Designing a nanobody against a Deinococcus XRE family regulator

The surface that our nanobody covered lay toward the C-terminal end of the target, an XRE family transcriptional regulator from Deinococcus. It was a patch of helices and loops, with acidic side chains scattered around an exposed tryptophan.

The target sequence: MLIRIARRSVHGYRDRVRKQPDRIYEGRKPQPLGARTGRKNLTGPQLRQARLERQPQWSLEELSQALLRTANIELSESALSKIENGQRSVYDYELQAFAMTLDVSLDWLVNGEHLP

The starting nanobody: QVQLVESGGGLVQAGDSLRLSCAASGRTSSLAIMGWFRQAPGKERERVASISIFLGKTDYADSVKGRFTISRDNAKRTLYLQMNTLKPEDTAVYYCAASPTRKWSYWGQGTQVTVSS

Every structure and effect on binding here was a prediction model's presumably reasonable guess, and none was measured. Numbering runs sequentially along each chain and follows no antibody scheme. Mutations were always in the binder, each set made on the running best.

At the outset, the binder's CDR1 lay along the target's Ser105 and Asp107, CDR2 touched Ser105, and CDR3 reached across Trp108, Glu53, Arg54 and Asp103.

Design 1. We began with Ser29→Asp in CDR1 and Ser52→Asn in CDR2. Ser29 had hydrogen-bonded to the target's Asp107 and, through backbone, its Ser105; Ser52 only grazed the target's Asp103. The calculation strongly disfavored the pair and found no reliable binding pose. An aspartate facing Asp107 may have replaced a hydrogen bond with charge repulsion.

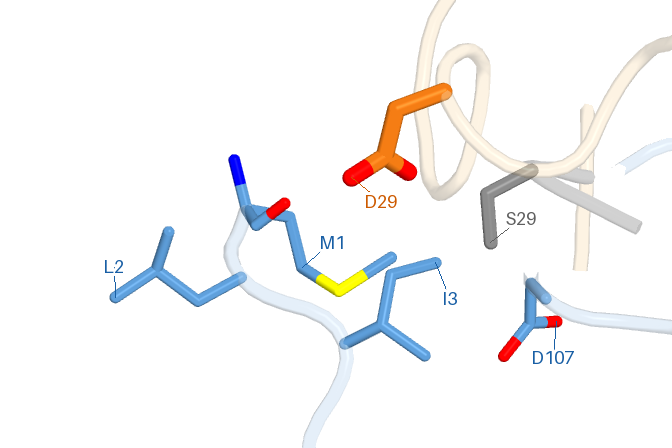
Ser29→Asp with the target's Met1, Leu2, Ile3 and Asp107; in close-ups the old side chain is gray, the new one orange and target residues blue. These views use one predicted model apiece and draw its polar contacts as dashes; the text goes by what most predictions agree on, which may be fewer bonds.

Design 2. Next came Ser29→Phe, with Pro100→Val and Thr101→Ser in CDR3. Ser29 had bonded to the target's Ser105 and Asp107. The other two had rested on its Trp108, and Thr101 also hydrogen-bonded to its Glu53. Binding was predicted to weaken sharply. The complex could not be placed with confidence, perhaps because phenylalanine lacks the hydroxyl for Asp107 and serine offers Trp108 less surface.

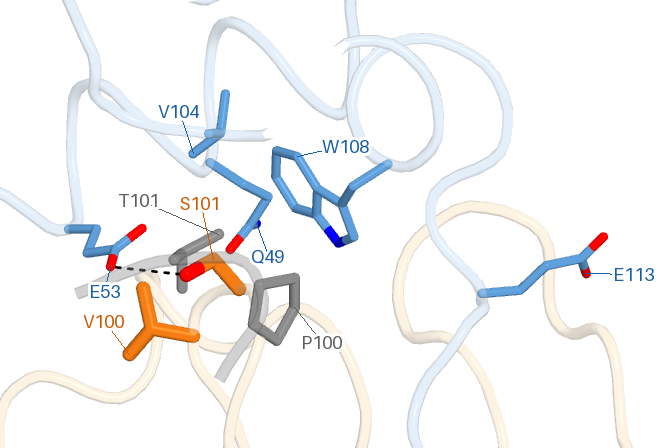
Thr101→Ser and Pro100→Val with the target's Gln49, Glu53, Val104, Trp108 and Glu113.

Design 3. Ser29→His and Thr101→Lys altered the same links to the target's Asp107, Glu53 and Trp108, while Ser105→Asn changed a binder residue that just brushed the target's Glu113. This combination was disfavored, and its pose was uncertain. Histidine can hydrogen-bond, so size may also have mattered at position 29, though three mutations shared the result.

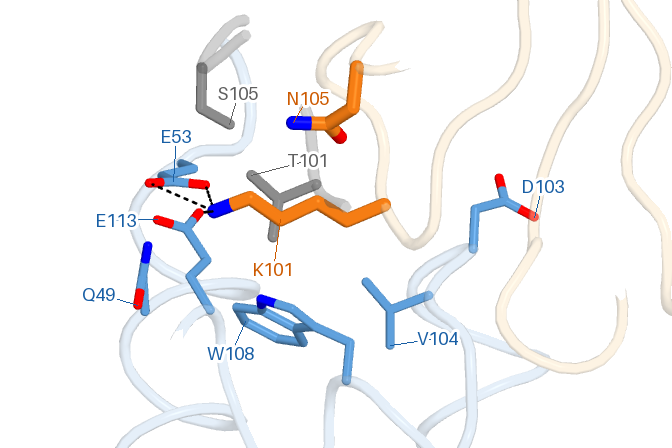
Thr101→Lys and Ser105→Asn near the target's Gln49, Glu53, Trp108 and Glu113.

Design 4. Ser29→Phe was paired with Phe54→Arg in CDR2. Both old residues had touched the target's Ser105, and Ser29 its Asp107 too. The prediction was weaker binding, without a dependable pose. Losing the serine's hydroxyl or putting a charge in place of a packing ring could each have contributed.

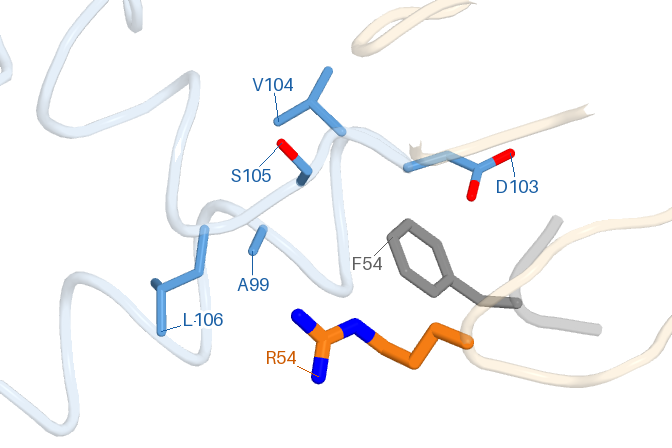
Phe54→Arg near the target's Ala99, Asp103, Val104, Ser105 and Leu106.

Design 5. Thr101→Pro and Arg102→Gln changed neighbors in CDR3. Thr101 had contacted the target's Glu53 and Trp108; Arg102 had formed a salt bridge with its Asp103 while lying against the like-charged Arg54. The design was heavily disfavored, and no trustworthy complex emerged. A second consecutive proline may have distorted the loop, and glutamine could not keep the salt bridge.

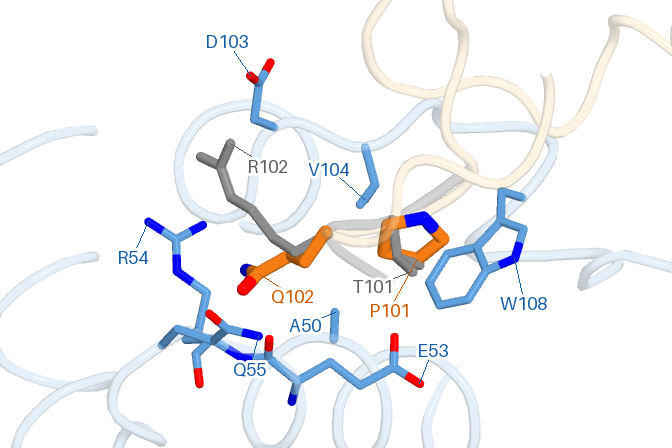
Arg102→Gln and Thr101→Pro near the target's Glu53, Arg54, Asp103 and Trp108.

Design 6. Here the mutations were Phe54→Leu, Thr101→Ile and Lys103→Arg. On the target, Phe54 had touched Ser105, Thr101 Glu53 and Trp108, and Lys103 Glu53. Together they were predicted to strengthen binding, and this became the running best.

Leu54 settled on the target's Ala99 and Met100, Ile101 packed against its Gln49, Glu53 and Trp108, and Arg103 made a salt bridge to Glu53. The binder's Ala32 also reached the target's Val104, and its Leu55 gained a backbone hydrogen bond to Asp103. Better nonpolar packing and charge pairing plausibly helped, but no mutation could be credited alone.

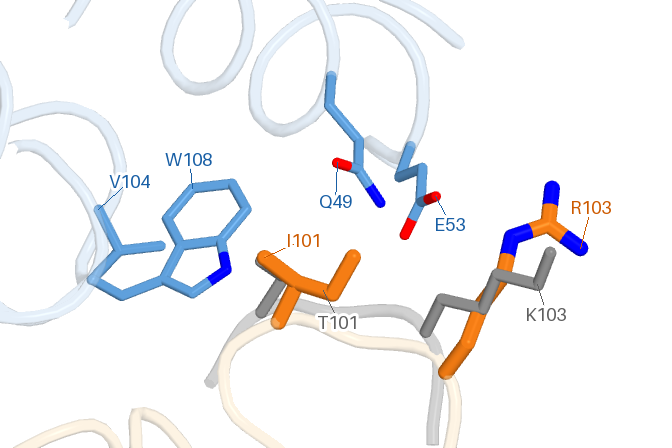
Thr101→Ile and Lys103→Arg with the target's Gln49, Glu53, Val104 and Trp108.

Design 7. On that new background came Arg102→Tyr alone. The arginine had paired with the target's Asp103, close to its Arg54. Predicted binding fell steeply, and the pose became unreliable. In this setting, the salt bridge may have been worth more than relief from the nearby positive charge.

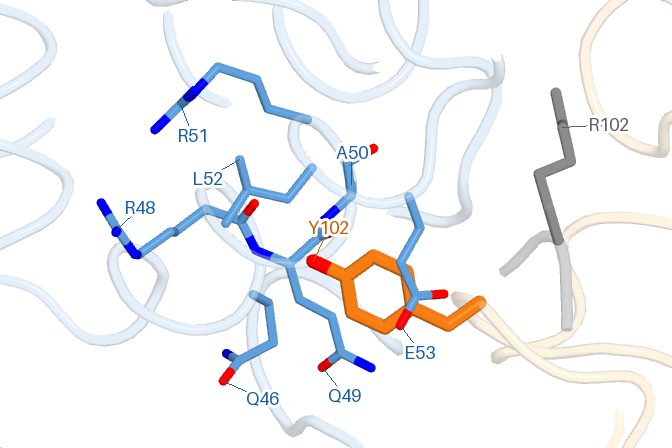
Arg102→Tyr, laid onto the earlier pose, near the target's Gln49, Ala50, Arg51 and Glu53.

Design 8. Ser52→Asn was combined with Arg103→Gln. By now Ser52 hydrogen-bonded to the target's Asp103, and Arg103 held the salt bridge to its Glu53. The calculation came out firmly against them and settled on no convincing complex. Removing a positive charge and enlarging a small side chain may have disturbed two acidic contacts at once.

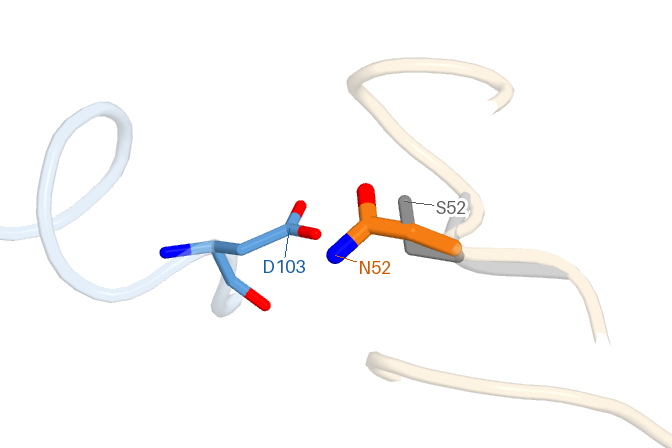
Ser52→Asn, laid onto the earlier pose, with the target's Asp103.

Design 9. Then we had Ser30→Asp and Leu55→Arg. Ser30 had made backbone hydrogen bonds to the target's Ser105 and Asp107, and Leu55 had both packed and bonded against its Asp103. Much weaker binding was predicted, with the pose left in doubt. As in design 1, an acid introduced beside Asp107 was a plausible cause.

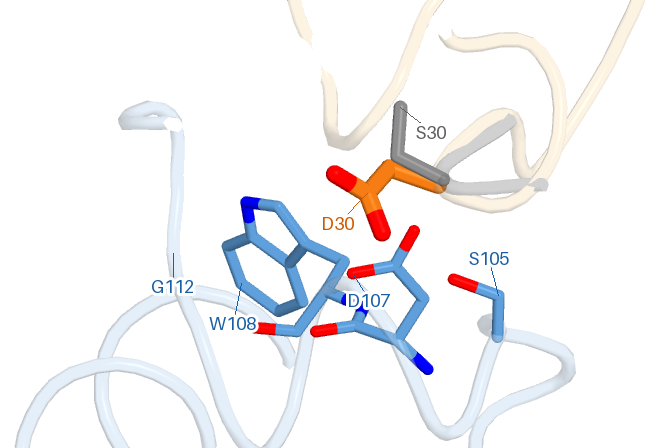
Ser30→Asp, laid onto the earlier pose, with the target's Ser105, Asp107, Trp108 and Gly112.

Design 10. This one combined Ala32→Met, Arg102→Tyr and Arg103→Asn. Ala32 had sat on the target's Val104, and the arginines had paired with its Asp103 and Glu53. The trio was strongly disfavored and could not be docked confidently. Neither salt bridge could survive, and methionine may have crowded Val104, although the tyrosine alone had already produced a large predicted loss.

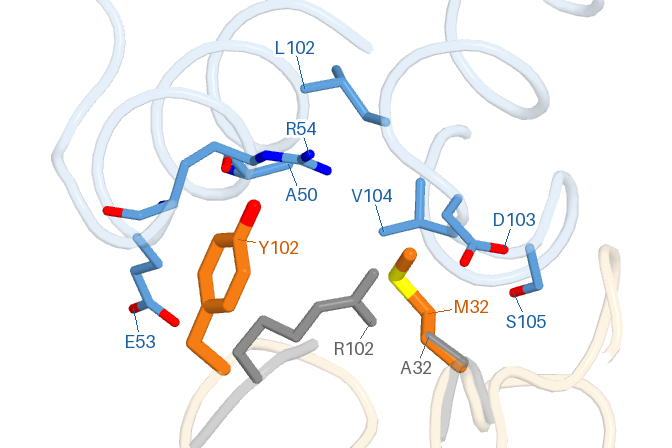
Arg102→Tyr and Ala32→Met, laid onto the earlier pose, near the target's Glu53, Arg54, Asp103 and Val104.

Design 11. Leu31→Gln changed a residue that scarcely met the target's Ser105, and Ser52→Arg replaced a hydrogen-bond partner of its Asp103. Binding was predicted to weaken greatly.

Gln31 stayed peripheral, while Arg52 made a salt bridge, a hydrogen bond and packing contacts with Asp103. The binder's Ile101 also reached the target's Ala50. However, Ala32 lost the target's Val104, Leu54 lost Ala99, and Leu55 lost its backbone bond to Asp103. The long arginine probably bought its contacts by displacing its neighbors.

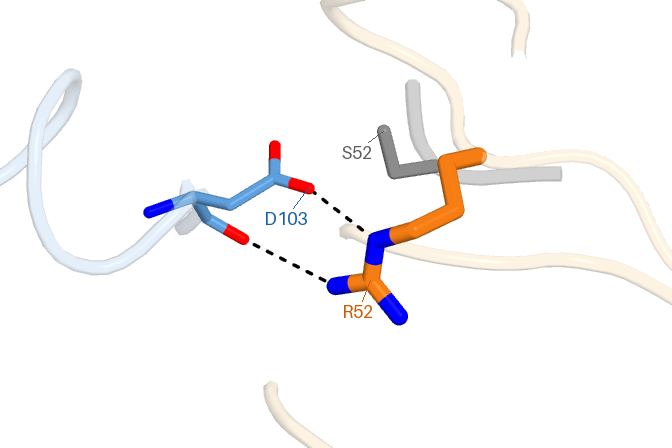
Ser52→Arg with the target's Asp103.

Design 12. Arg27→Gly came with Ser52→Thr and Leu54→Ile. Arg27 had paired with the target's Asp107, bonded to the backbone of Gly112 and Glu113, and rested on Leu115. Ser52 had held the target's Asp103, and Leu54 its Ala99 and Met100. The calculation disfavored this by a wide margin, giving no credible pose. Glycine could replace none of the arginine's side-chain contacts, and the two newly β-branched residues may have fitted poorly.

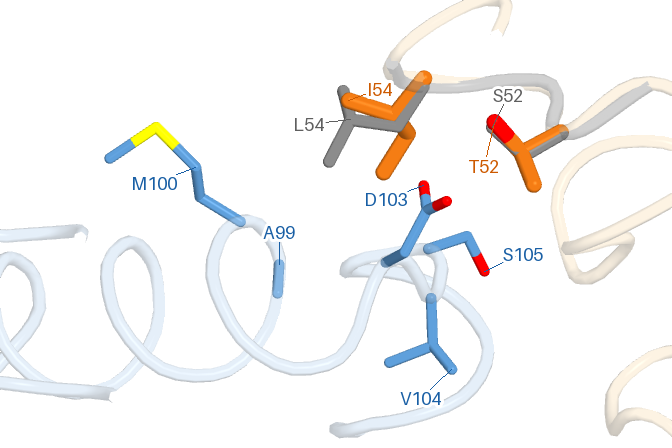
Leu54→Ile and Ser52→Thr, laid onto the earlier pose, near the target's Ala99, Met100 and Asp103.

Design 13. Ile33→His changed a CDR1 residue with no consistent target contact. The calculation favored it, and it joined the running best.

His33 hydrogen-bonded to the target's Asp103, which lost its salt bridge to the binder's Arg102 and its backbone bond to Leu55. Arg102 now packed on the target's Arg54, and Ile101 reached Ala50. Giving the aspartate a polar partner from an otherwise idle position likely explained the gain.

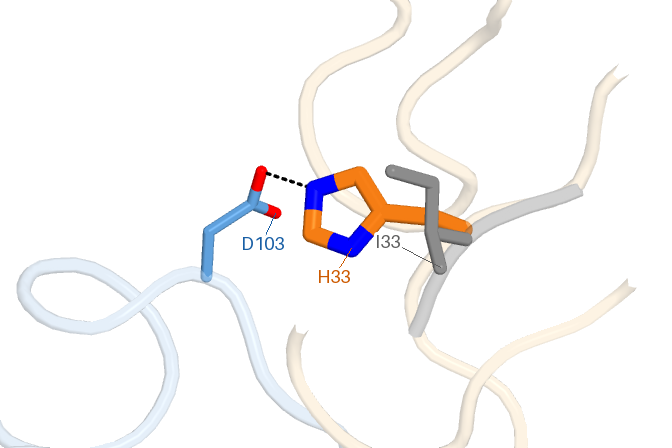
Ile33→His with the target's Asp103.

Design 14. Ser52→Val, by itself, removed a hydroxyl that had bonded to the target's Asp103. A large drop in predicted binding followed. Valine merely packed against the aspartate, and the binder's His33 and Leu55 lost their contacts with it too. A small polar residue here seemed to support the whole cluster.

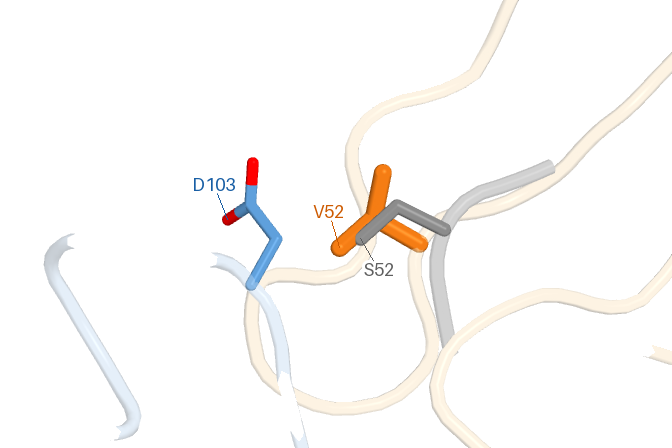
Ser52→Val with the target's Asp103.

Design 15. Pro100→Ala trimmed a residue lying on the target's Trp108. Predicted binding was essentially unchanged, and the running best kept its proline. Alanine still packed on the tryptophan, suggesting that the proline ring was dispensable.

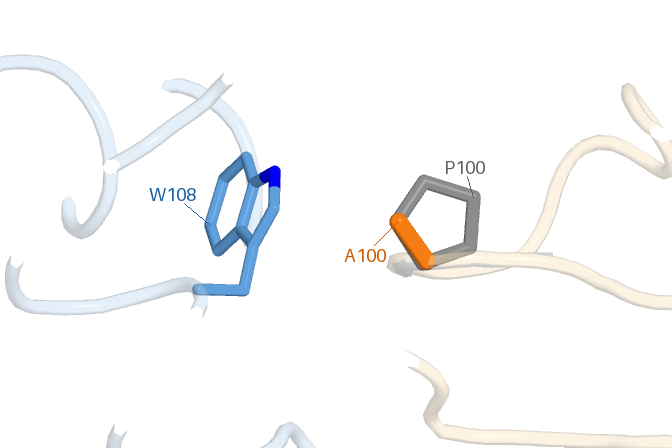
Pro100→Ala with the target's Trp108.

Design 16. The mutations were Arg27→Asn, Ser30→Thr and Pro100→Ile. On the target, Arg27 had engaged Asp107, Gly112 and Leu115, Ser30 had bonded to Ser105, and Pro100 had touched Trp108. The set was predicted to weaken binding.

Thr30 kept the backbone bond and added packing on Trp108, and Ile100 touched both Trp108 and the target's Glu113. Asn27, though, hardly reached Asp107. The extra packing apparently did not repay the loss of arginine's charge and reach.

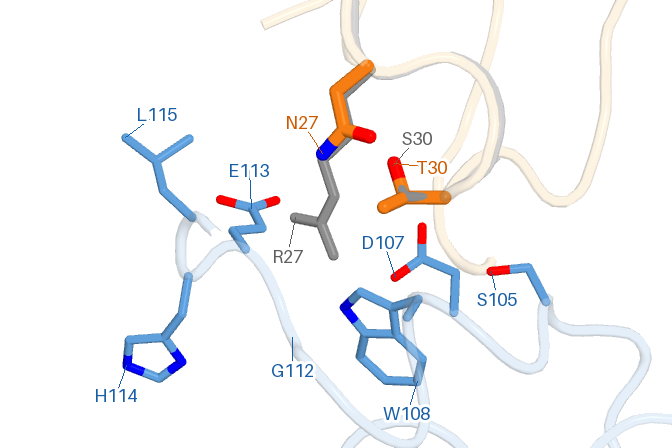
Arg27→Asn and Ser30→Thr near the target's Ser105, Asp107, Trp108, Gly112 and Leu115.

Design 17. Ser52→Asn was tried with Ile101→Asn. Ser52 had bonded to the target's Asp103, and Ile101 had covered its Gln49, Ala50, Glu53 and Trp108. These were strongly disfavored.

Asn52 kept the hydrogen bond, but Asn101 left the first three residues for the target's Val104 and Glu113, retaining Trp108. CDR1 made some new contacts, yet the binder's Ser29 lost both hydrogen bonds and Arg27 lost the target's Gly112. A polar residue in the packing site may have shifted the interface, though Asn52 could have contributed.

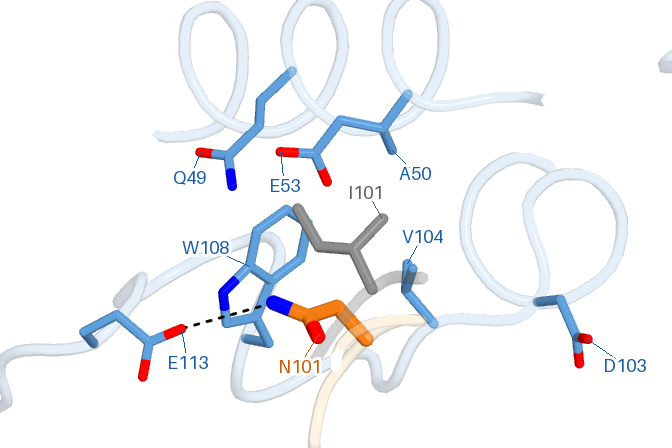
Ile101→Asn near the target's Gln49, Ala50, Glu53, Val104, Trp108 and Glu113.

Design 18. Leu31→Met was joined by Arg102→Tyr. Leu31 had only skimmed the target's Ser105; Arg102 had made a backbone hydrogen bond to its Glu53 and lain against the like-charged Arg54. The pair was predicted to strengthen binding and became the running best.

Met31 remained marginal. Tyr102 packed on the target's Ala50, Glu53 and Arg54, and hydrogen-bonded to Arg54 and the backbone of Leu102. The binder's Ser30 gained packing on Asp107 and Trp108. Why did the outcome differ from design 7? With His33 engaging Asp103, the arginine probably had no salt bridge left to lose, so a neutral ring could pay off. A contribution from Met31 could not be excluded.

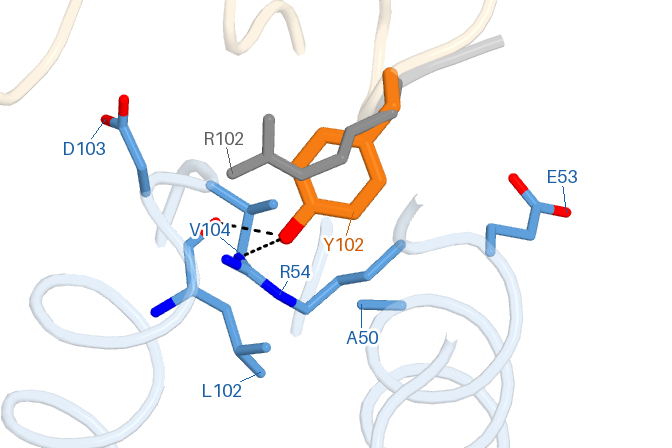
Arg102→Tyr with the target's Ala50, Glu53, Arg54, Leu102, Asp103 and Val104.

Design 18 was the best overall, with a confidently modelled interface and far stronger predicted binding than the start. It carried Leu31→Met, Ile33→His, Phe54→Leu, Thr101→Ile, Arg102→Tyr and Lys103→Arg.

Its sequence: QVQLVESGGGLVQAGDSLRLSCAASGRTSSMAHMGWFRQAPGKERERVASISILLGKTDYADSVKGRFTISRDNAKRTLYLQMNTLKPEDTAVYYCAASPIYRWSYWGQGTQVTVSS

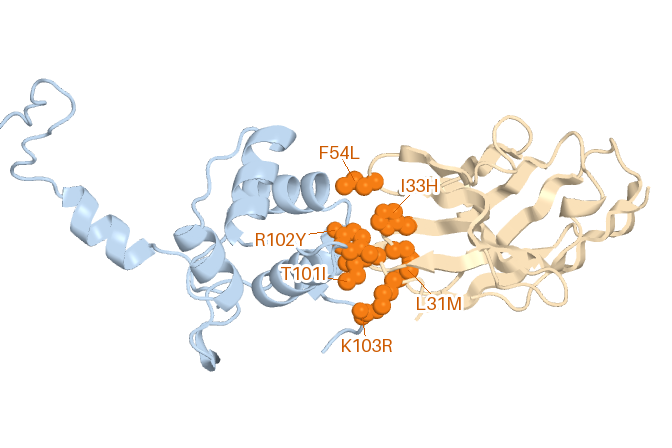
The final complex, with the target pale blue, the binder pale orange and side chains that differ from the start as orange spheres.

So what did this target want? Around its Asp107, the predictions favored a long, positive Arg27 and small, neutral serines at binder positions 29 and 30. At its Asp103, they favored compact hydrogen-bond partners, His33 and Ser52, with Leu55 packed alongside.

Nonpolar binder side chains suited the packing sites: Ala32 on the target's Val104, Leu54 on Ala99 and Met100, and Ile101 against Gln49, Ala50 and Trp108. Beside the target's Arg54, tyrosine was favored at position 102, but only in the design that also had His33 and Met31. The binder's Tyr106 added a hydrogen bond to the target's Glu113, while Arg103 no longer made a clear contact, and position 100 tolerated alanine.

The predictions argued against acids near the target's Asp107, shortening the binder's Arg27, a polar replacement for Ile101, and bulky or nonpolar replacements for Ser52. Of those warnings, only valine at position 52 was tested alone.